# Tuning a minibinder against a Micromonosporaceae O-methyltransferase

The target is an O-methyltransferase from Micromonosporaceae, possibly one domain of the full protein. The site spans its N-terminal helices and the neighbouring strands and loops near its C-terminus.

Target sequence: MDARLAYELAELNANMSDVERLVTLHWGLSSVLRANVAGDVVEVGCNAGYTSVWLATTMRALAPERELVLFDSFAGMPPPGELDTHLPEGECLASAEQVEQNFRSRDLPMPRVVAGWFDETLAELPQRICFGYLDGDHYRSIQLSLEQVWPRLEPGGLLVIDDYCDLSRNERAWDGLPGVKKACDEFFAGTDHVVEVVPGTSDLTLGYVYKPTSDGGPR

Starting binder, 91 residues: MKRDDEDELDALLDTMEEAFAKDFRRRRKRNGNEDDLIEYLEETEDKLEKMRENEEDEEIRALLMFFIRFLEQLIDDLEDRKRRREDDDED

Predicted complex (target, then binder):
């Protein structure tokens, strides 16, 4: 993996925990690709595409035939719900042109970029998904992401969920977006699926969950 | 970061990628045996602890510390899965 790129992308985001997040995304994605789990790769909430560039470099090395599909409103955050206390409407504004420039400047294959609100655009998800990164921040955004992505996730596939905070398992986690864990708890309620936490040396706040293989059957 | 340090970091990332591939493959199965994977992860953690004790490059030391914490969490999660399965089997 290109470790120099990880530090470059972390510097561009001005966030010290980004290296740990990027390394985790590489490990999760590479493990799925090397296990030959079928399907394409999706990111829900791609913003300016820095994480998207990282995913694309992993895919170019391990599975260049697969498609990367990116979703963002490109209109900033939606109106916040009661649990969405940190990212007001309109924050995190980015453009599809920024995504394109970030890919072209690095000679990466262009991803499929789907612009618009998730309640309308997630119908365009690939039919089969091996790996999804859910980075929508708000409760409703994560709820919609889970409802649409999980059914399309192939057995043995993986979801990584940004801002998944569980202080009982990661005392350093940032608790500013509690709607993320709540959406996950509601979606997986009554199942034996468990979102696991990734602890960092600082405030990395990240969860992951995989869909079991043939031993438990597809779900 | 120096060129030699980049080569060491790439080798470390490859080592951790293998560990995570084994963990993810194992966790995707509902009824697999955790003991061999836990032992492998513990041995990997011990190896990384020795590496960290001797490492002078700050960026590599920071990643080693993150990897050690992550391995500890993977081990804890596997032990919790084992306990939940054993508790379910007691009835």
């Amino acid at each position: 993996m290109d470790a120099r790129l990880a530090y470059e992308l972390a510097e561009l985001n001005a966030n010290m925990s980004d290296v740990e997040r990027l390394v985790t995304l590489h490990w999760g994605l590479s493990s799925v690709l090397r296990a030959n789990v079928a399907g394409d790769v999706v990111e829900v909430g791609c913003n300016a595409g820095y994480t998207s560039v990282w995913l694309a470099t992993t895919m170019r090395a391990l599975a260049p035939e697969r498609e990367l599909v990116l979703f963002d409103s490109f209109a900033g955050m939606p109106p916040p719900g009661e649990l969405d206390t940190h990212l007001p409407e309109g924050e995190c504004l980015a453009s599809a042109e920024q995504v394109e420039q970030n890919f072209r400047s690095r000679d990466l294959p262009m991803p499929r970029v789907v612009a618009g609100w998730f309640d309308e655009t997630l119908a365009e998800l690939p039919q089969r998904i091996c790996f999804g990164y859910l980075d929508g921040d708000h409760y409703r955004s994560i709820q919609l992401s889970l409802e649409q992505v999980w059914p399309r996730l192939e057995p043995g596939g993986l979801l990584v969920i940004d801002d998944y905070c569980d202080l009982s398992r990661n005392e350093r986690a940032w608790d500013g977006l509690p709607g993320v864990k709540k959406a996950c708890d509601e979606f997986f309620a009554g199942t034996d699926h468990v979102v696991e936490v990734v602890p960092g040396t600082s405030d990395l706040t990240l969860g992951y969950v995989y869909k079991p293989t043939s031993d438990g059957g597809p779900r | 970061m120096k060129r030699d340090d980049e080569d060491e970091l790439d080798a470390l990332l490859d080592t951790m990628e293998e560990a995570f591939a084994k963990d993810f493959r194992r966790r995707r199965k509902r009824n697999g045996n955790e003991d061999d994977l836990i032992e492998y992860l513990e041995e990997t953690e011990d190896k990384l602890e020795k590496m960290r004790e001797n490492e002078e490059d700050e960026e590599i030391r920071a990643l080693l510390m993150f990897f050690i914490r992550f391995l500890e969490q993977l081990i804890d999660d596997l032990e919790d899965r084992k306990r939940r399965r054993e508790d379910d089997d007691e009835d």

The binder's first and third helices lie across this site, surrounding the target's Trp27. All structures and binding outcomes here are computed predictions, not measurements. Each variant is built from and compared with the best design so far, the incumbent.

## The two contact helices

The first variant changes binder Arg27 to Ile and Phe66 to Trp. Arg27 forms a salt bridge with target Glu196 and contacts Tyr210, while Phe66 nestles among target Glu20, Trp27, Val198, Gly200 and Leu204. The modelled interaction gets weaker, and no reliable complex emerges. The larger ring may crowd its niche, though either mutation could be responsible.

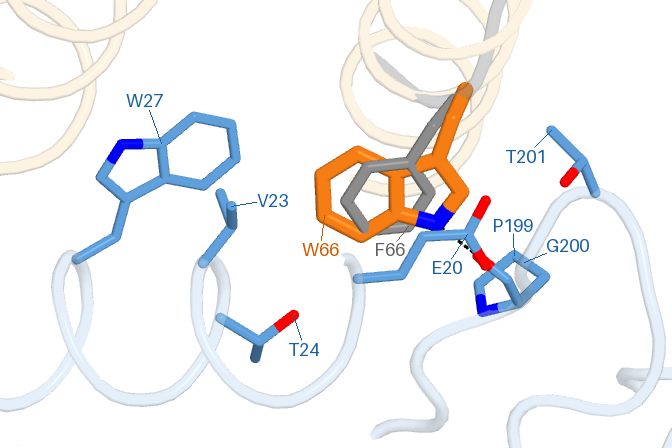
Binder Phe66 to Trp near target Glu20 and Trp27, with the old side chain gray, the new one orange and target residues blue. Each close-up shows one of several predicted models, with close polar atoms joined by dashes; the text follows the consensus of the predictions, so the two can differ.

Next come binder Leu9 to Val and Met65 to Phe, at positions touching target Ala3 and Thr201, respectively. The pair is predicted to impair binding and leaves the docking uncertain. Valine is shorter and less comfortable in a helix, and phenylalanine is stiffer than methionine, so either might spoil the fit.

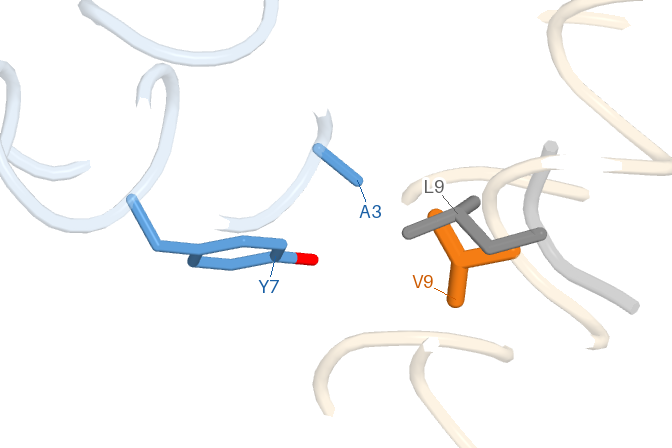
Binder Leu9 to Val beside target Ala3 and Tyr7.

Binder Arg69 to Leu is paired with Glu72 to Asp. Arg69 hydrogen-bonds to the target's Gly200 backbone, touches Thr201 and sits near the like-charged Arg172; Glu72 has no steady partner. Predicted binding is about the same, so the incumbent stays. Leu69 keeps only the Thr201 contact, and relief from repulsion may offset the lost hydrogen bond.

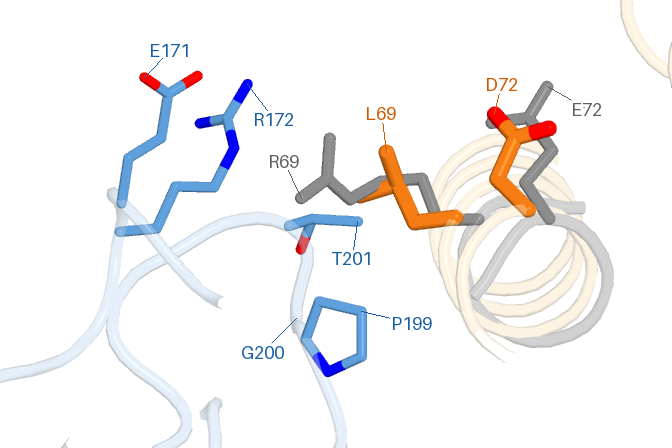
Binder Arg69 to Leu and Glu72 to Asp, with target Arg172, Gly200 and Thr201.

Another variant combines binder Leu13 to Tyr, Arg27 to Glu and Gln73 to Glu. Leu13 rests against target Met1, Ala3 and Val23, Arg27 pairs with target Glu196, and Gln73 touches target Pro199. The result is inferior by the score, with no dependable pose. Tyrosine's bulk and an acid facing Glu196 are both plausible causes.

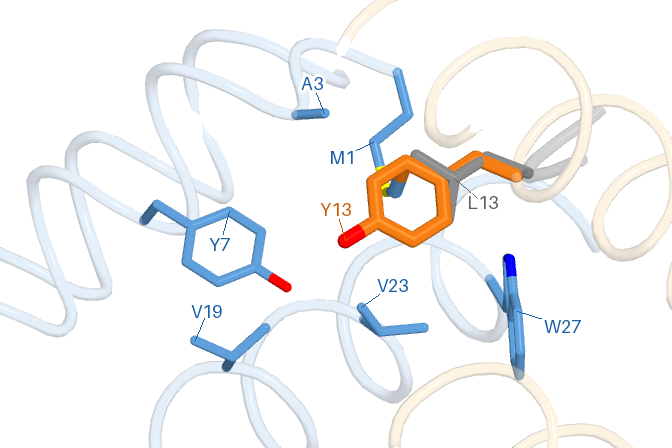
Binder Leu13 to Tyr among target Met1, Ala3 and Val23.

Binder Met16 to Gly, Phe24 to Ala and Phe67 to Asp arrive together. Met16 and Phe67 touch target Trp27, with Phe67 also reaching Val23, and Phe24 lies against target Ser31 and Tyr210. Modelled binding weakens, and the binder cannot be placed with confidence. Stripping away so much hydrophobic surface probably undermines the interface, and perhaps the fold.

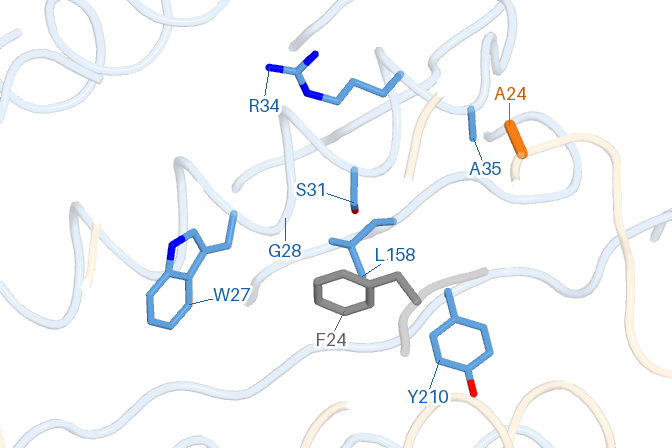
Binder Phe24 to Ala, overlaid on the incumbent's pose, near target Ser31 and Tyr210.

## The rim and the scaffold behind it

Binder Arg27 to Met alone alters the partner of target Glu196 and Tyr210. The modelled interaction is essentially unchanged, and the starting design remains the incumbent. Methionine loses the salt bridge and a backbone hydrogen bond but still leans on Tyr210, suggesting that the charge pair is dispensable.

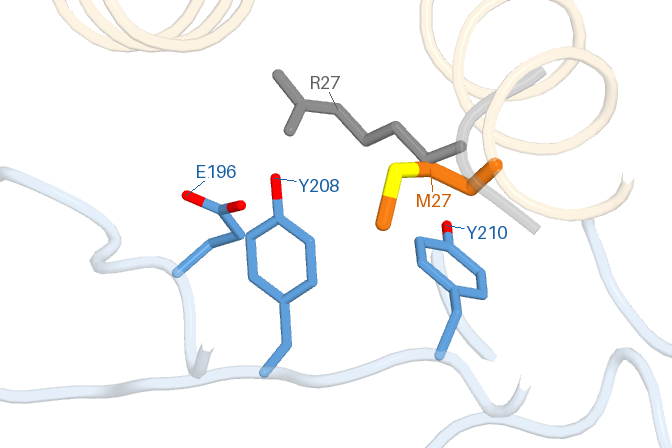
Binder Arg27 to Met beside target Glu196 and Tyr210.

Binder Glu6 to Ile replaces a residue that only grazes target Arg4. This is predicted to improve binding, and the variant becomes the incumbent. Ile6 settles against Arg4, probably using the arginine's hydrocarbon stem. Elsewhere, binder Arg69 and Phe70 gain contact with target Pro199, and binder Gln73 hydrogen-bonds to the target's Val197 backbone.

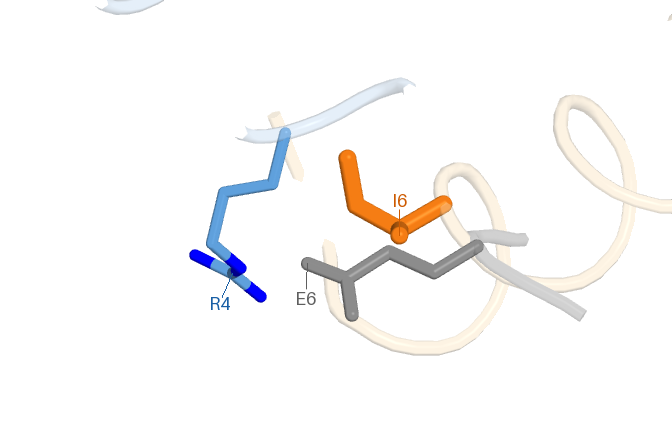
Binder Glu6 to Ile next to target Arg4.

In the binder's second helix, Leu48 to Val changes a residue with no lasting target contact. The variant roughly ties by the score and is not kept. Val48 has no partner either, and the scaffold seems to tolerate the smaller side chain.

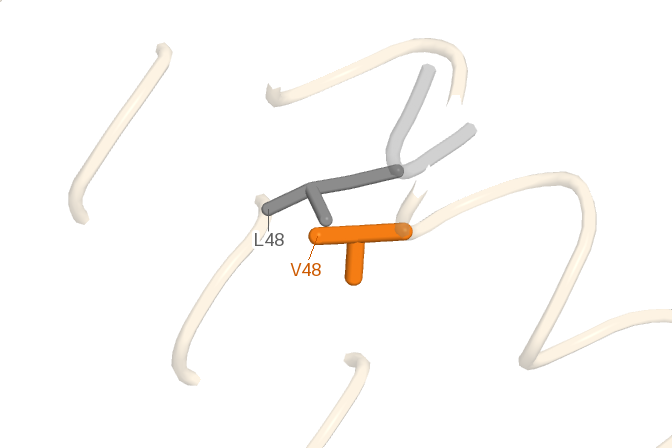
Binder Leu48 to Val, with no target residue close enough to draw.

Binder Arg25 to Val lies in the first helix, also without a steady partner. Predicted binding holds level, and the incumbent stays. Valine does not engage the target either, which likely explains the indifference.

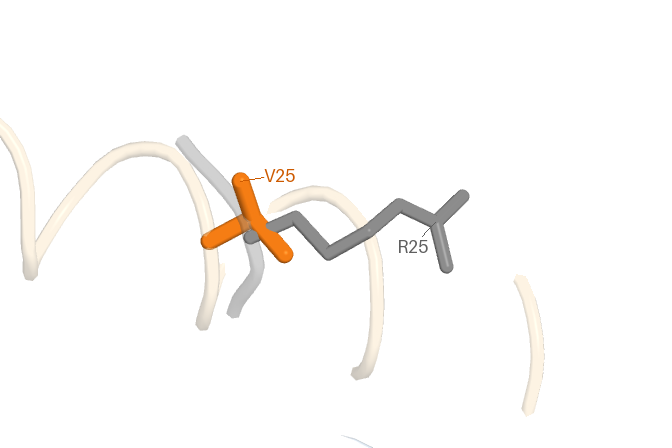
Binder Arg25 to Val, with no target residue in drawing range.

## Around the target's Trp27 and Glu196

The next variant carries binder Leu13 to Ile, Phe20 to Trp and Asp77 to Ile. Leu13 touches target Met1, Ala3 and Val23, Phe20 meets target Trp27, and Asp77 sits near the like-charged target Glu196. The modelled interaction gets much weaker. No trustworthy pose remains, so contacts cannot single out a cause.

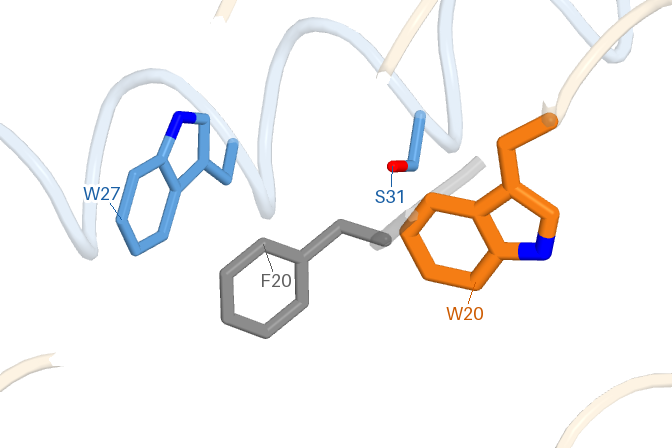
Binder Phe20 to Trp, overlaid on the incumbent's pose, by target Trp27 and Ser31.

Binder Phe66 to Asn comes with Asp77 to Tyr. Phe66 spans target Glu20, Trp27 and the loop from Val198 to Gly200, while Asp77 neighbours target Glu196. By the score this is far inferior, and the docking is unresolved. Losing a central aromatic ring is a likely cause, although this variant and the previous one both also remove Asp77.

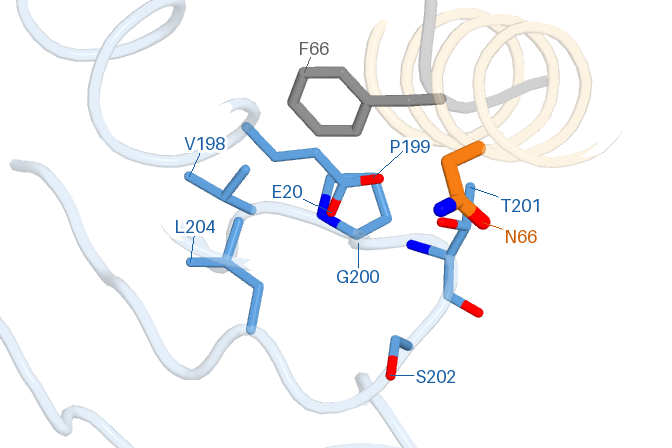
Binder Phe66 to Asn, overlaid on the incumbent's pose, near target Glu20, Val198 and Gly200.

## The edges by the target's Glu20 and N-terminus

Binder Ala62 to Lys lengthens a residue that just brushes target Glu20 and Thr201. Predicted binding improves greatly, and the mutation is carried forward. Lys62 still makes only glancing contacts, now including target Ser202, while binder Phe20 gains target Gly28 and Ser31. Attraction to Glu20 may help, but the contacts do not explain so large a gain.

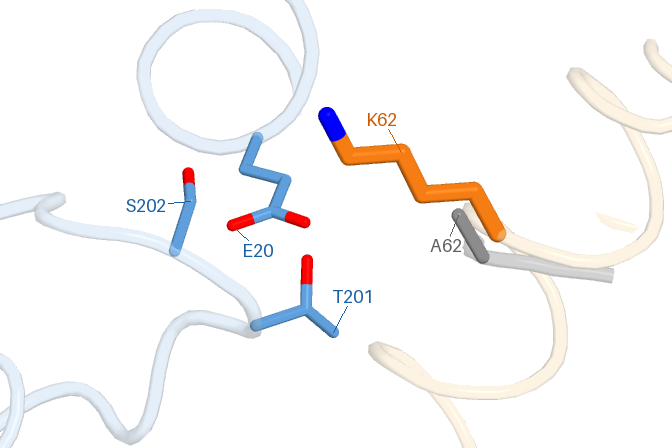
Binder Ala62 to Lys near target Glu20, Thr201 and Ser202.

Binder Arg3 to Glu is combined with Asp10 to Asn. Arg3 has no steady partner, and Asp10 hydrogen-bonds to the target's Ala3 backbone. The modelled interaction gets stronger, so both mutations join the incumbent. Glu3 forms a salt bridge with target Arg4, and Asn10 keeps the hydrogen bond. The new charge pair is a plausible reason, but neither mutation is tested alone.

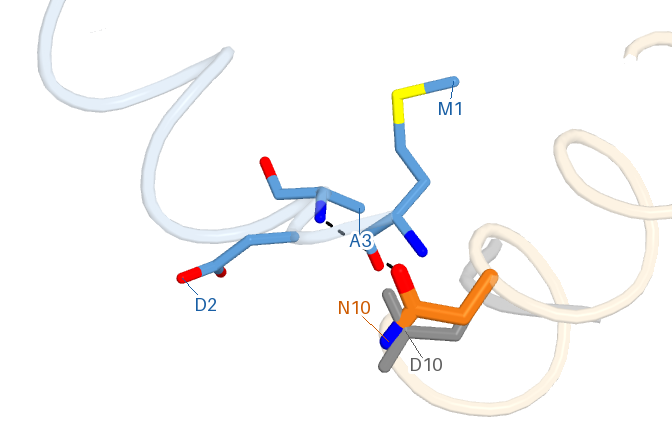
Binder Asp10 to Asn beside target Met1, Asp2 and Ala3.

## The patch between the target's Trp27 and Tyr208

Binder Phe70 to Thr replaces a ring touching target Trp27, Val198, Pro199 and Tyr208. It is predicted to impair binding and is dropped. Thr70 reaches only Trp27, and binder Phe20 loses target Gly28 and Ser31, so the patch is probably underfilled.

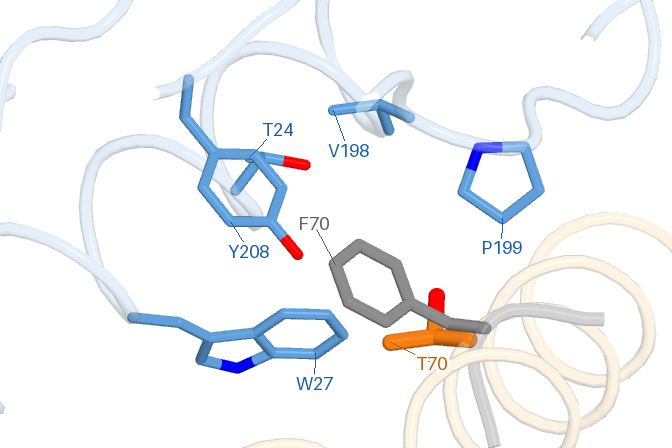
Binder Phe70 to Thr among target Trp27, Val198, Pro199 and Tyr208.

Binder Phe20 to Trp, now alone, enlarges a ring contacting target Trp27, Gly28, Ser31 and Tyr208. The variant is inferior by the score, and the incumbent stays. Trp20 trades target Ser31 for Thr24, suggesting that the larger ring has to shift to fit.

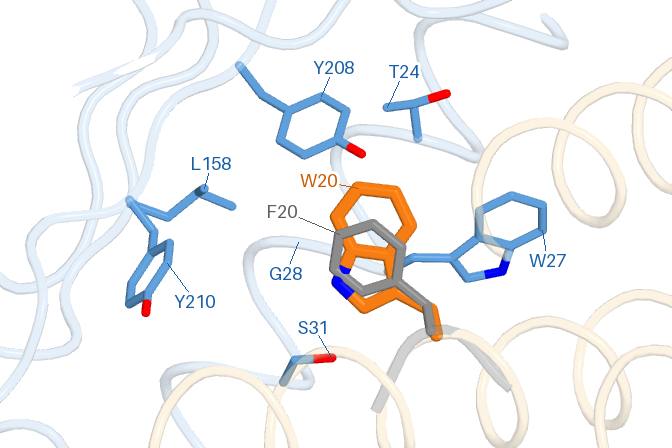
Binder Phe20 to Trp near target Thr24, Trp27, Ser31 and Tyr208.

Binder Phe20 to Trp and Phe70 to Thr then come together with Arg81 to Ile. Both phenylalanines touch target Trp27 and Tyr208, whereas Arg81 has no stable target contact. The modelled interaction gets stronger, and all three are kept. Trp20 holds the same partners as Phe20, including target Ser31, Thr70 touches only target Trp27, and Ile81 stays unengaged. Threonine may make room for tryptophan, which in turn fills the gap, though a contribution from Ile81 cannot be excluded.

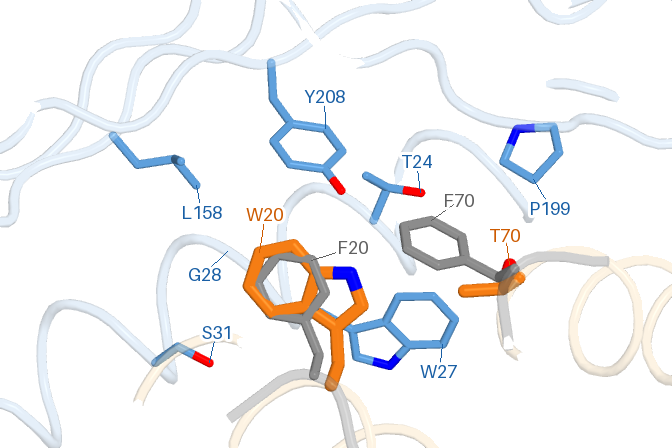
Binder Phe20 to Trp and Phe70 to Thr around target Trp27, Ser31 and Tyr208.

## What this target wants

That last variant is the best overall, far superior to the start by the score and with a confidently predicted interface. It carries Arg3 to Glu, Glu6 to Ile, Asp10 to Asn, Phe20 to Trp, Ala62 to Lys, Phe70 to Thr and Arg81 to Ile.

Final binder: MKEDDIDELNALLDTMEEAWAKDFRRRRKRNGNEDDLIEYLEETEDKLEKMRENEEDEEIRKLLMFFIRTLEQLIDDLEDIKRRREDDDED

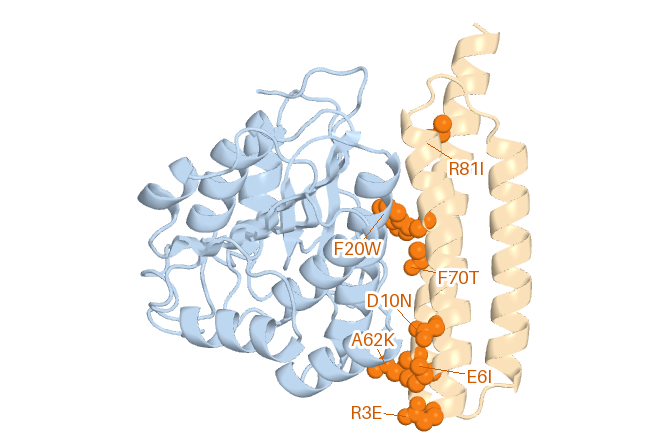
The final complex, with the target pale blue, the binder pale orange and side chains that differ from the start as orange spheres.

The predictions favor a hydrophobic cluster around the target's Trp27, supplied by binder Met16, Trp20, Phe66 and Phe67 and flanked by Leu13 and Phe24. Binder positions 20 and 70 appear to share space: two phenylalanines serve, and tryptophan with threonine, accompanied by Ile81, does better.

At the rim, they favor an acid at binder position 3 and a hydrophobic side chain at 6, both facing target Arg4, plus lysine at 62. Binder Asn10, Arg69 and Gln73 hydrogen-bond to the target's backbone, and binder Glu17, never mutated, engages target His26, Ser30 and Arg34. Binder positions 25, 27, 48, 69 and 72 each tolerate at least one substitution.

The predictions disfavor replacing the central hydrophobic residues with small or polar ones without compensation, or enlarging them without making room. Changes at binder positions 9, 13, 65 and 77 also call for caution, although that evidence comes only from combined mutations.